# Side-chain substitutions in a minibinder against an MPN domain protein

A loop arginine, with a phenylalanine as its neighbour, marked one end of the site studied here, which continued across a helical stretch and adjoining strands. The target was an MPN domain-containing protein from Sphingomonadaceae, possibly a single domain of it, and the binder had 92 residues.

Target sequence: MSSIPVAPPRAAFRKLDAEHVAIALFAPIRDLATEVAMFAYVDSDWRLLGVRTRPSNETGTVDVPIRAIVADALVFDAAGVVMAHNHPSGDPTPSEGDRALTRRLARALDGVGVRLIDHLVLAGPETASFRRIGLL

Starting binder sequence: SIEEEVKEFLKDLKEEYKDDGLSKLSLTISEDGLISAYLDLTKASKEVREKIRERIEEFLESLGYDALIVPTDDGSIFLFIDADDDDDDDDQ

Structure prediction before any mutation:
């Protein structure tokens, strides 16, 4: 019996080069009862290197420690990050907190040569894209 | 099909552990074969979580598809399987 090594994600996964592919990847958070943020890290060829999740903080808002996200990007040697979170309310509209966090995160990642490719908000049957609506 | 094998595996896993803290299973299969699942293990012991992860790893190894197992800080698991490496070609 071969063992599976304890290592970072090792599979050469499909490319996350279209919004619908990212939506399909993030789909499991869509209907969760609490807010969860998910981060997909990709290489320069858009191939998935790894995924991380962050729960919302104790106050019910997504509390994304930017330092941890930047550190994960460097560990994966990522060229880009696609992030998503869900709104259990069913309203896909990004909050001001979502907007502020996204701007701060994009700036921090850019500072280490990593692009925040998009931020998707999954809410009921709907998805908002920061890139598509001009907030990135 | 791989999609049916994954569904059966996850359903069997849920039935086996439903009284041990595997409280919810969500599964999405895209038209192009990306399988994305969530296993809610927030109520499971660390020992049960570890056992379930081992079962998933063994299942994935037996199938040979590109896949990711993503544990969360609260002990749950997201599972991603790229079934678009299409086992119909492997049936040649």
């Amino acid at each position: 019996m071969s063992s599976i090594p304890v290592a970072p994600p090792r599979a050469a996964f499909r490319k996350l080069d279209a919004e619908h592919v990212a939506i399909a990847l993030f789909a499991p958070i869509r209907d969760l009862a609490t807010e969860v943020a998910m981060f997909a890290y990709v290489d320069s060829d858009w191939r998935l290197l790894g995924v991380r999740t962050r729960p919302s903080n104790e106050t019910g808002t997504v509390d994304v420690p930017i330092r941890a996200i930047v550190a994960d990007a460097l560990v994966f040697d990522a060229a880009g990050v696609v992030m998503a979170h869900n709104h259990p309310s069913g309203d896909p509209t990004p909050s001001e907190g979502d907007r502020a966090l996204t701007r701060r995160l994009a700036r921090a990642l850019d500072g280490v040569g990593v692009r925040l490719i998009d931020h998707l908000v999954l809410a009921g049957p709907e998805t908002a894209s920061f890139r598509r609506i001009g907030l990135l | 099909s791989i999609e049916e094998e994954v569904k059966e595996f996850l359903k069997d896993l849920k039935e086996e552990y439903k009284d041990d803290g595997l409280s919810k299973l969500s599964l999405t299969i895209s038209e192009d074969g990306l399988i994305s699942a969530y296993l809610d293990l927030t109520k499971a012991s660390k020992e049960v979580r570890e056992k379930i992860r081992e079962r998933i790893e063994e299942f994935l190894e037996s199938l040979g598809y590109d896949a990711l197992i993503v544990p969360t800080d609260d002990g749950s698991i997201f599972l991603f399987i790229d079934a678009d490496d299409d086992d119909d070609d492997d049936d040649q």

The starting binder laid its strands across the site, with Asp32 and Asp82 forming salt bridges to the target's Arg14. Each candidate was compared with the parent sequence, meaning the best design up to that point. All structures and binding changes came from a prediction model, and none was measured.

## 1. V70L

Swapping in V70L left a much weaker predicted binder. On the binder's third strand, Val70 had packed against the target's Val51, and leucine also reached Thr53. Binder Phe80, however, lost its contact with Val51, suggesting that the longer side chain disturbed neighbouring packing.

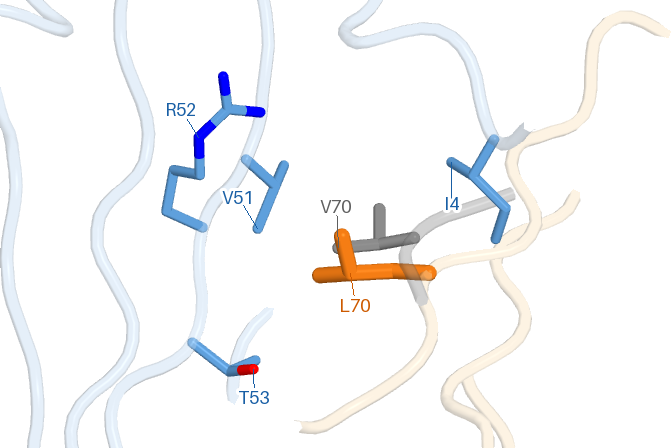
V70L near target Val51, Arg52 and Thr53, with the old side chain gray, the new one orange and target residues blue. Dashes in these pictures mark polar contacts in a single prediction; a bond that most other predictions lack is treated as absent in the text.

## 2. I81M

Once I81M was introduced, predicted binding became weaker. Ile81, on the fourth strand, only grazed the target's Phe13, and methionine made no lasting target contact. Binder Asp82 also lost its packing on Phe13, so the β-branched isoleucine may have helped hold this strand in place.

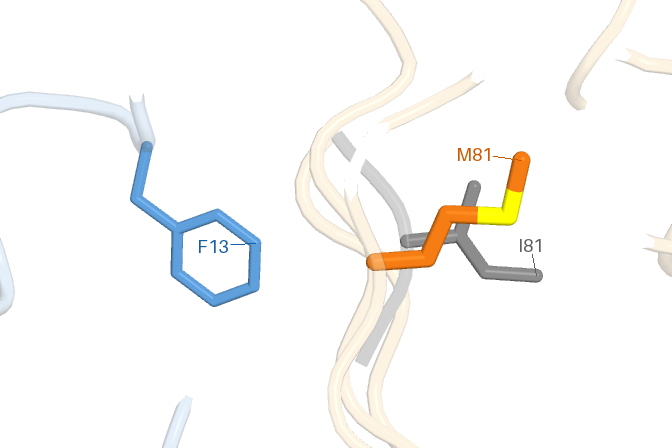
I81M beside target Phe13.

## 3. S26N

According to the model, S26N likely enhanced binding. Ser26, on the first strand, had no steady target contact. Asparagine packed against the target's Pro28 and hydrogen-bonded to its backbone and to Asp31, while binder Lys24 gained a salt bridge to Asp31. The longer amide apparently reached polar partners that serine could not. This candidate became the parent sequence.

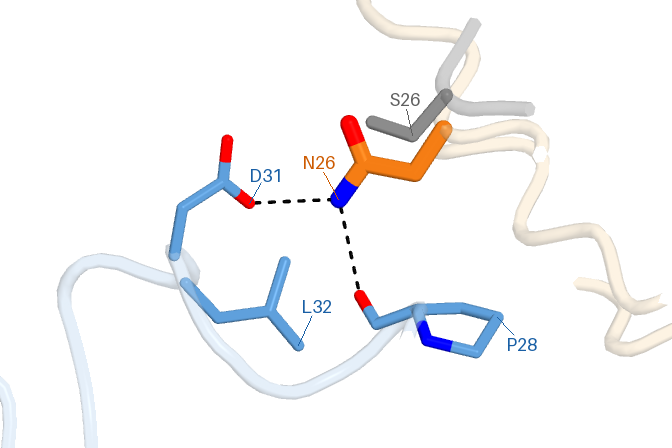
S26N with target Pro28, Asp31 and Leu32.

## 4. N26Y, S36Y and D84W

When N26Y, S36Y and D84W were introduced together, predicted binding was greatly weakened, and the model could not place the binder with confidence. Asn26 had supplied the new hydrogen bonds, Ser36 had bonded to the backbone of target Ala24 and Leu25, and loop residue Asp84 had only brushed Arg14. Aromatic bulk may have crowded the interface, but no single substitution could be blamed.

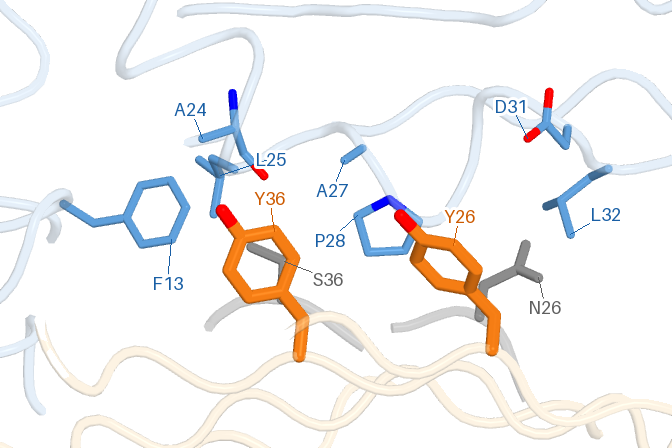
S36Y and N26Y near target Ala24, Leu25, Pro28 and Asp31.

## 5. L68M

With L68M introduced, predicted affinity rose. Leu68, on the third strand, had packed against the target's Leu48; methionine kept that contact and added Phe13 and Gly50. Its flexible, unbranched chain probably fitted this nonpolar patch better. The substitution was carried forward alongside S26N.

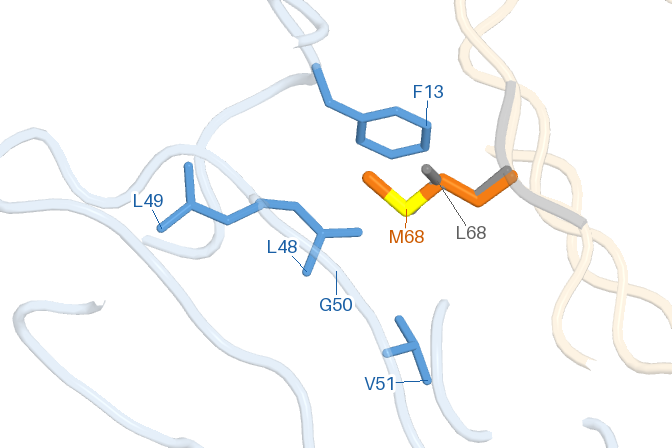
L68M among target Phe13, Leu48 and Gly50.

## 6. I81F

The predicted affinity conferred by I81F trailed far behind that of the parent sequence. Like isoleucine, phenylalanine made only glancing contact with the target's Phe13, so the contacts did not explain the loss. As with methionine, an effect on the binder's own strand was possible.

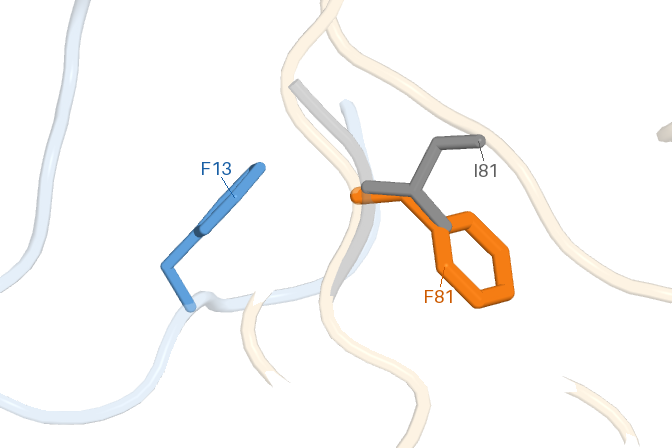
I81F beside target Phe13.

## 7. T72Q

Swapping in T72Q gave a weaker binder in the prediction. At this third-strand position, both threonine and glutamine scarcely met the target's Thr53. The amide gained no hydrogen bond, and the contacts offered no clear cause for the decline.

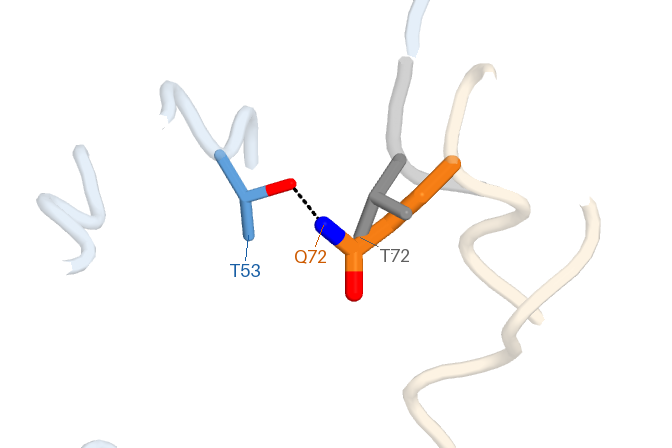
T72Q beside target Thr53.

## 8. V70F

Once V70F was introduced, modelled binding became far weaker. The ring extended valine's contact with target Val51 to Leu48 and Gly50. Elsewhere, binder Asp73 gained a salt bridge to Arg54 and Phe80 gained Phe13, but Met68 lost the target's Gly50 and Phe80 lost Met38. In this setting, the ring may have displaced its neighbours at a net cost.

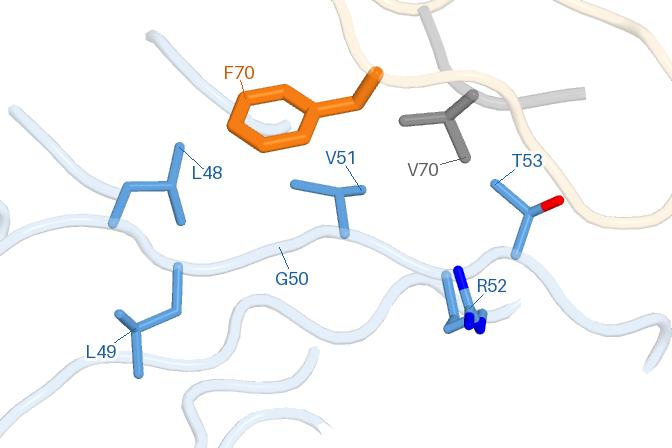
V70F with target Leu48, Gly50 and Val51.

## 9. T28V

By the model's account, T28V likely had no appreciable effect on binding. Threonine and the similarly shaped valine both packed from the first strand against the target's Ala27, suggesting that the hydroxyl contributed little. Thr28 was retained.

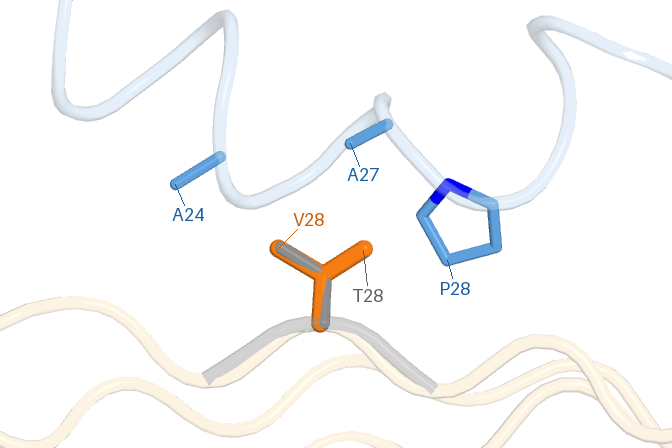
T28V near target Ala24, Ala27 and Pro28.

## 10. L34T, M68L and F78E

When L34T, M68L and F78E entered the parent sequence, predicted binding was severely weakened and no reliable pose emerged. Leu34, on the second strand, had packed against target Phe13, Arg14, Ala24 and Leu25, and Phe78, on the fourth, against Pro28, Ile29, Met38 and Thr53. Polar replacements probably suited these largely nonpolar surfaces poorly, although neither was tested alone. M68L also undid an earlier gain.

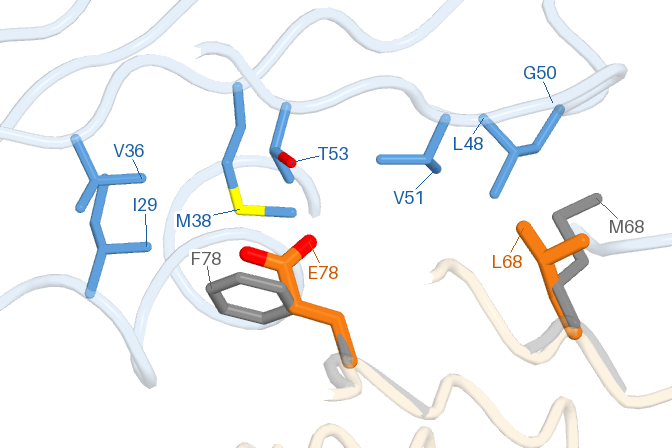
M68L and F78E, laid onto the earlier design's pose, near target Ile29, Met38, Leu48 and Thr53.

## 11. S36E

With S36E introduced, computed affinity fell steeply and the binder's placement became uncertain. From the second strand, Ser36 had hydrogen-bonded to the backbone of target Ala24 and Leu25 and packed against Leu25 and Pro28. Glutamate was probably too large for this space, and its carboxylate could not donate hydrogen bonds to backbone carbonyls.

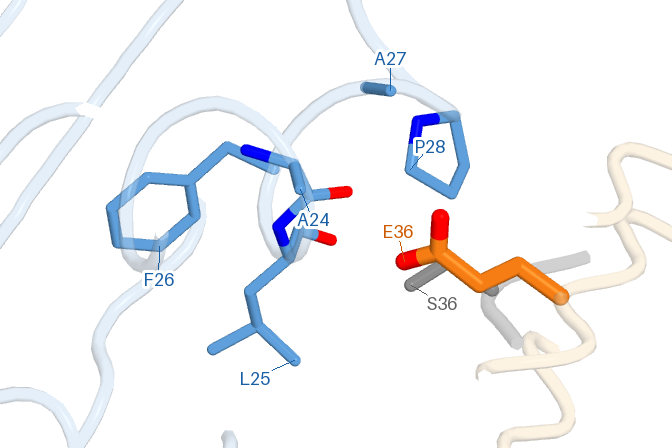
S36E near target Ala24, Leu25 and Pro28.

## 12. E50K, D66P and T72Q

The affinity predicted for E50K, D66P and T72Q together trailed that of the parent sequence. Binder position 50, on the second helix, made no steady target contact with either charge. In a binder loop, Pro66 kept aspartate's contact with target Phe13 but lost Ala11. Gln72 now packed on and hydrogen-bonded to Thr53, while binder Met68 lost Phe13. The lost packing may have outweighed the new bond, but the substitutions' effects could not be separated.

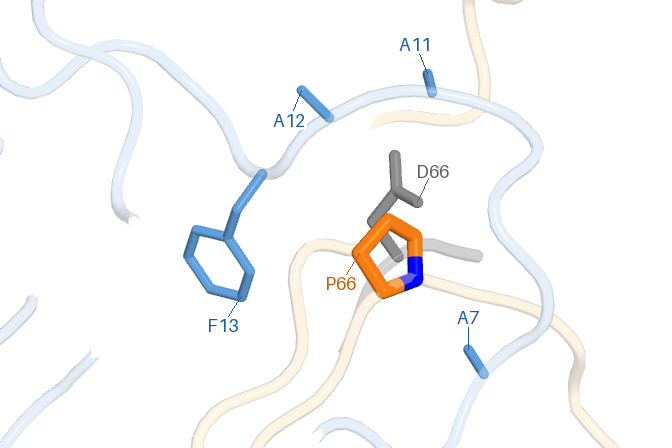
D66P near target Ala11, Ala12 and Phe13.

## 13. S36P

Swapping in S36P left a far weaker binder in the model. Proline still touched the target's Pro28 but lost serine's hydrogen bonds to Ala24 and Leu25. It lacks a hydroxyl and tends to distort strands. Together with the glutamate result, this suggested a need for a small hydrogen-bond donor.

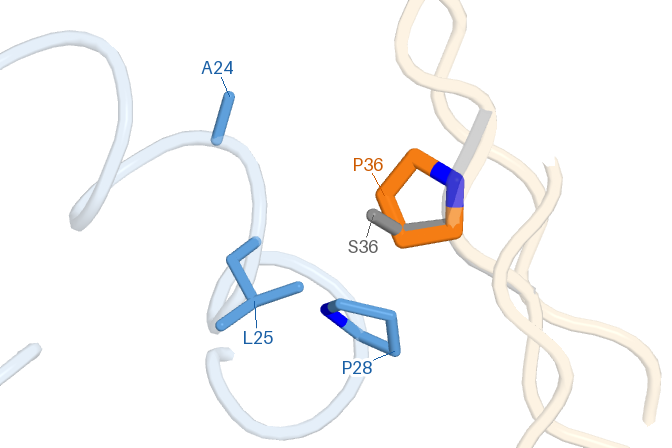
S36P with target Ala24, Leu25 and Pro28.

## 14. D82F

Once D82F was introduced, predicted binding became much weaker and the pose shifted. Asp82, on the fourth strand, had formed a salt bridge with the target's Arg14 and a hydrogen bond to its backbone. Phenylalanine merely packed against Arg14 and Leu48. Binder Lys24 also lost Asp31 and Leu32, and Asn26 lost its bond to Pro28, suggesting that the carboxylate had helped orient the whole binder.

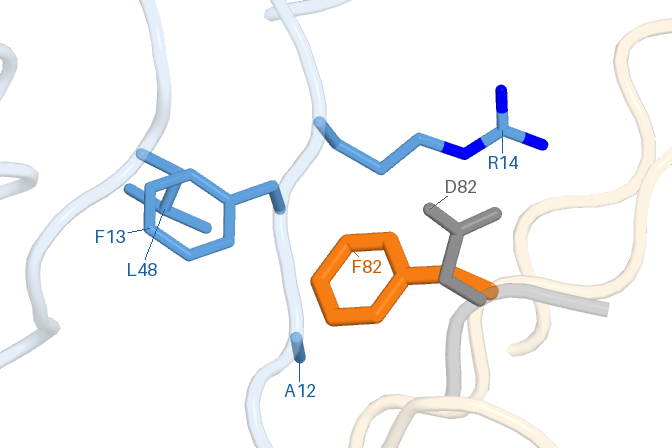
D82F near target Phe13, Arg14 and Leu48.

## 15. D66P, V70F and T72Q

From what the model showed, D66P, V70F and T72Q together likely enhanced binding. Pro66 packed against target Ala12 and Phe13, where aspartate had met Ala11 and Phe13, and Phe70 again covered Leu48, Gly50 and Val51. Unlike threonine, Gln72 packed on Arg52 and hydrogen-bonded to the backbone of Val51 and Thr53 and to the Thr53 side chain. Binder Asp32 gained a hydrogen bond to His20, although Lys24 lost its salt bridge and Ser36 lost Leu25.

V70F and T72Q had each lowered predicted binding alone, so the gain appeared to depend on the combination, perhaps through a resettling of the third strand. All three were carried forward.

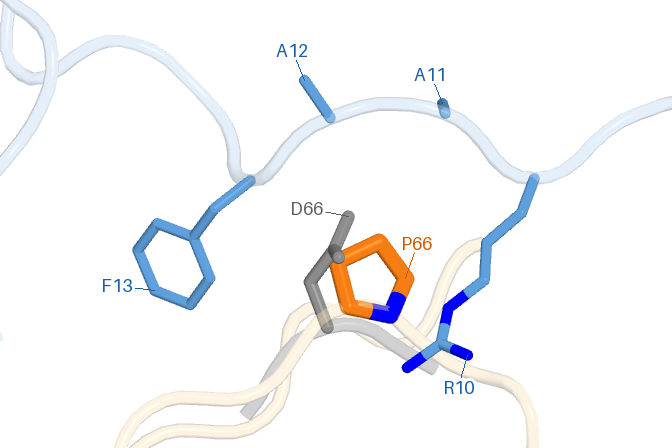
D66P beside target Ala11, Ala12 and Phe13.

## 16. T28N

When T28N was introduced into the parent sequence, predicted binding was left essentially unchanged. Asparagine packed against the target's Ala27, as threonine and valine had, and binder Ser36 regained contact with Leu25. The position seemed indifferent to polarity among these small side chains, and Thr28 stayed.

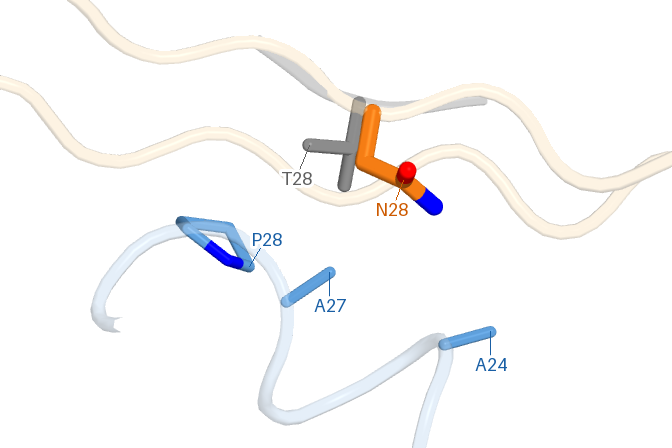
T28N near target Ala24, Ala27 and Pro28.

## What the target wanted from a binder

The best design was candidate 15, carrying S26N, D66P, L68M, V70F and T72Q. Its interface was modelled with confidence, and its predicted binding far exceeded that of the start.

Final binder sequence: SIEEEVKEFLKDLKEEYKDDGLSKLNLTISEDGLISAYLDLTKASKEVREKIRERIEEFLESLGYPAMIFPQDDGSIFLFIDADDDDDDDDQ

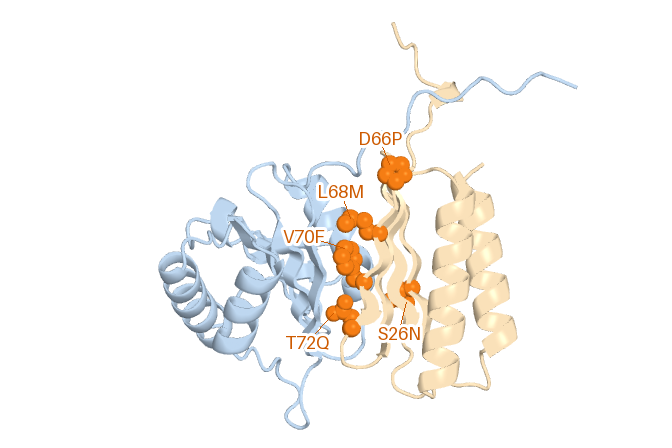
The final complex, with the target pale blue, the binder pale orange and side chains differing from the start as orange spheres.

The predictions favored a nonpolar centre held by specific polar contacts. Binder Leu34, Met68, Phe78 and Phe80 covered the target's Phe13, Leu25, Ile29, Met38, Leu48 and Val51, with methionine preferred to leucine at binder position 68. Binder Asp32 and Asp82 paired with the target's Arg14, the small Ser36 bonded to the Ala24 backbone, and Asn26 reached Pro28 and Asp31. Pro66, Phe70 and Gln72 were favored as a set, while binder position 28 accepted threonine, valine or asparagine.

The predictions argued against glutamate or proline at binder position 36, phenylalanine in place of Asp82, methionine or phenylalanine in place of Ile81, and enlarging Val70 or Thr72 in isolation. Less directly, they discouraged aromatic bulk at positions 26 and 36 and polar replacements for Leu34 and Phe78.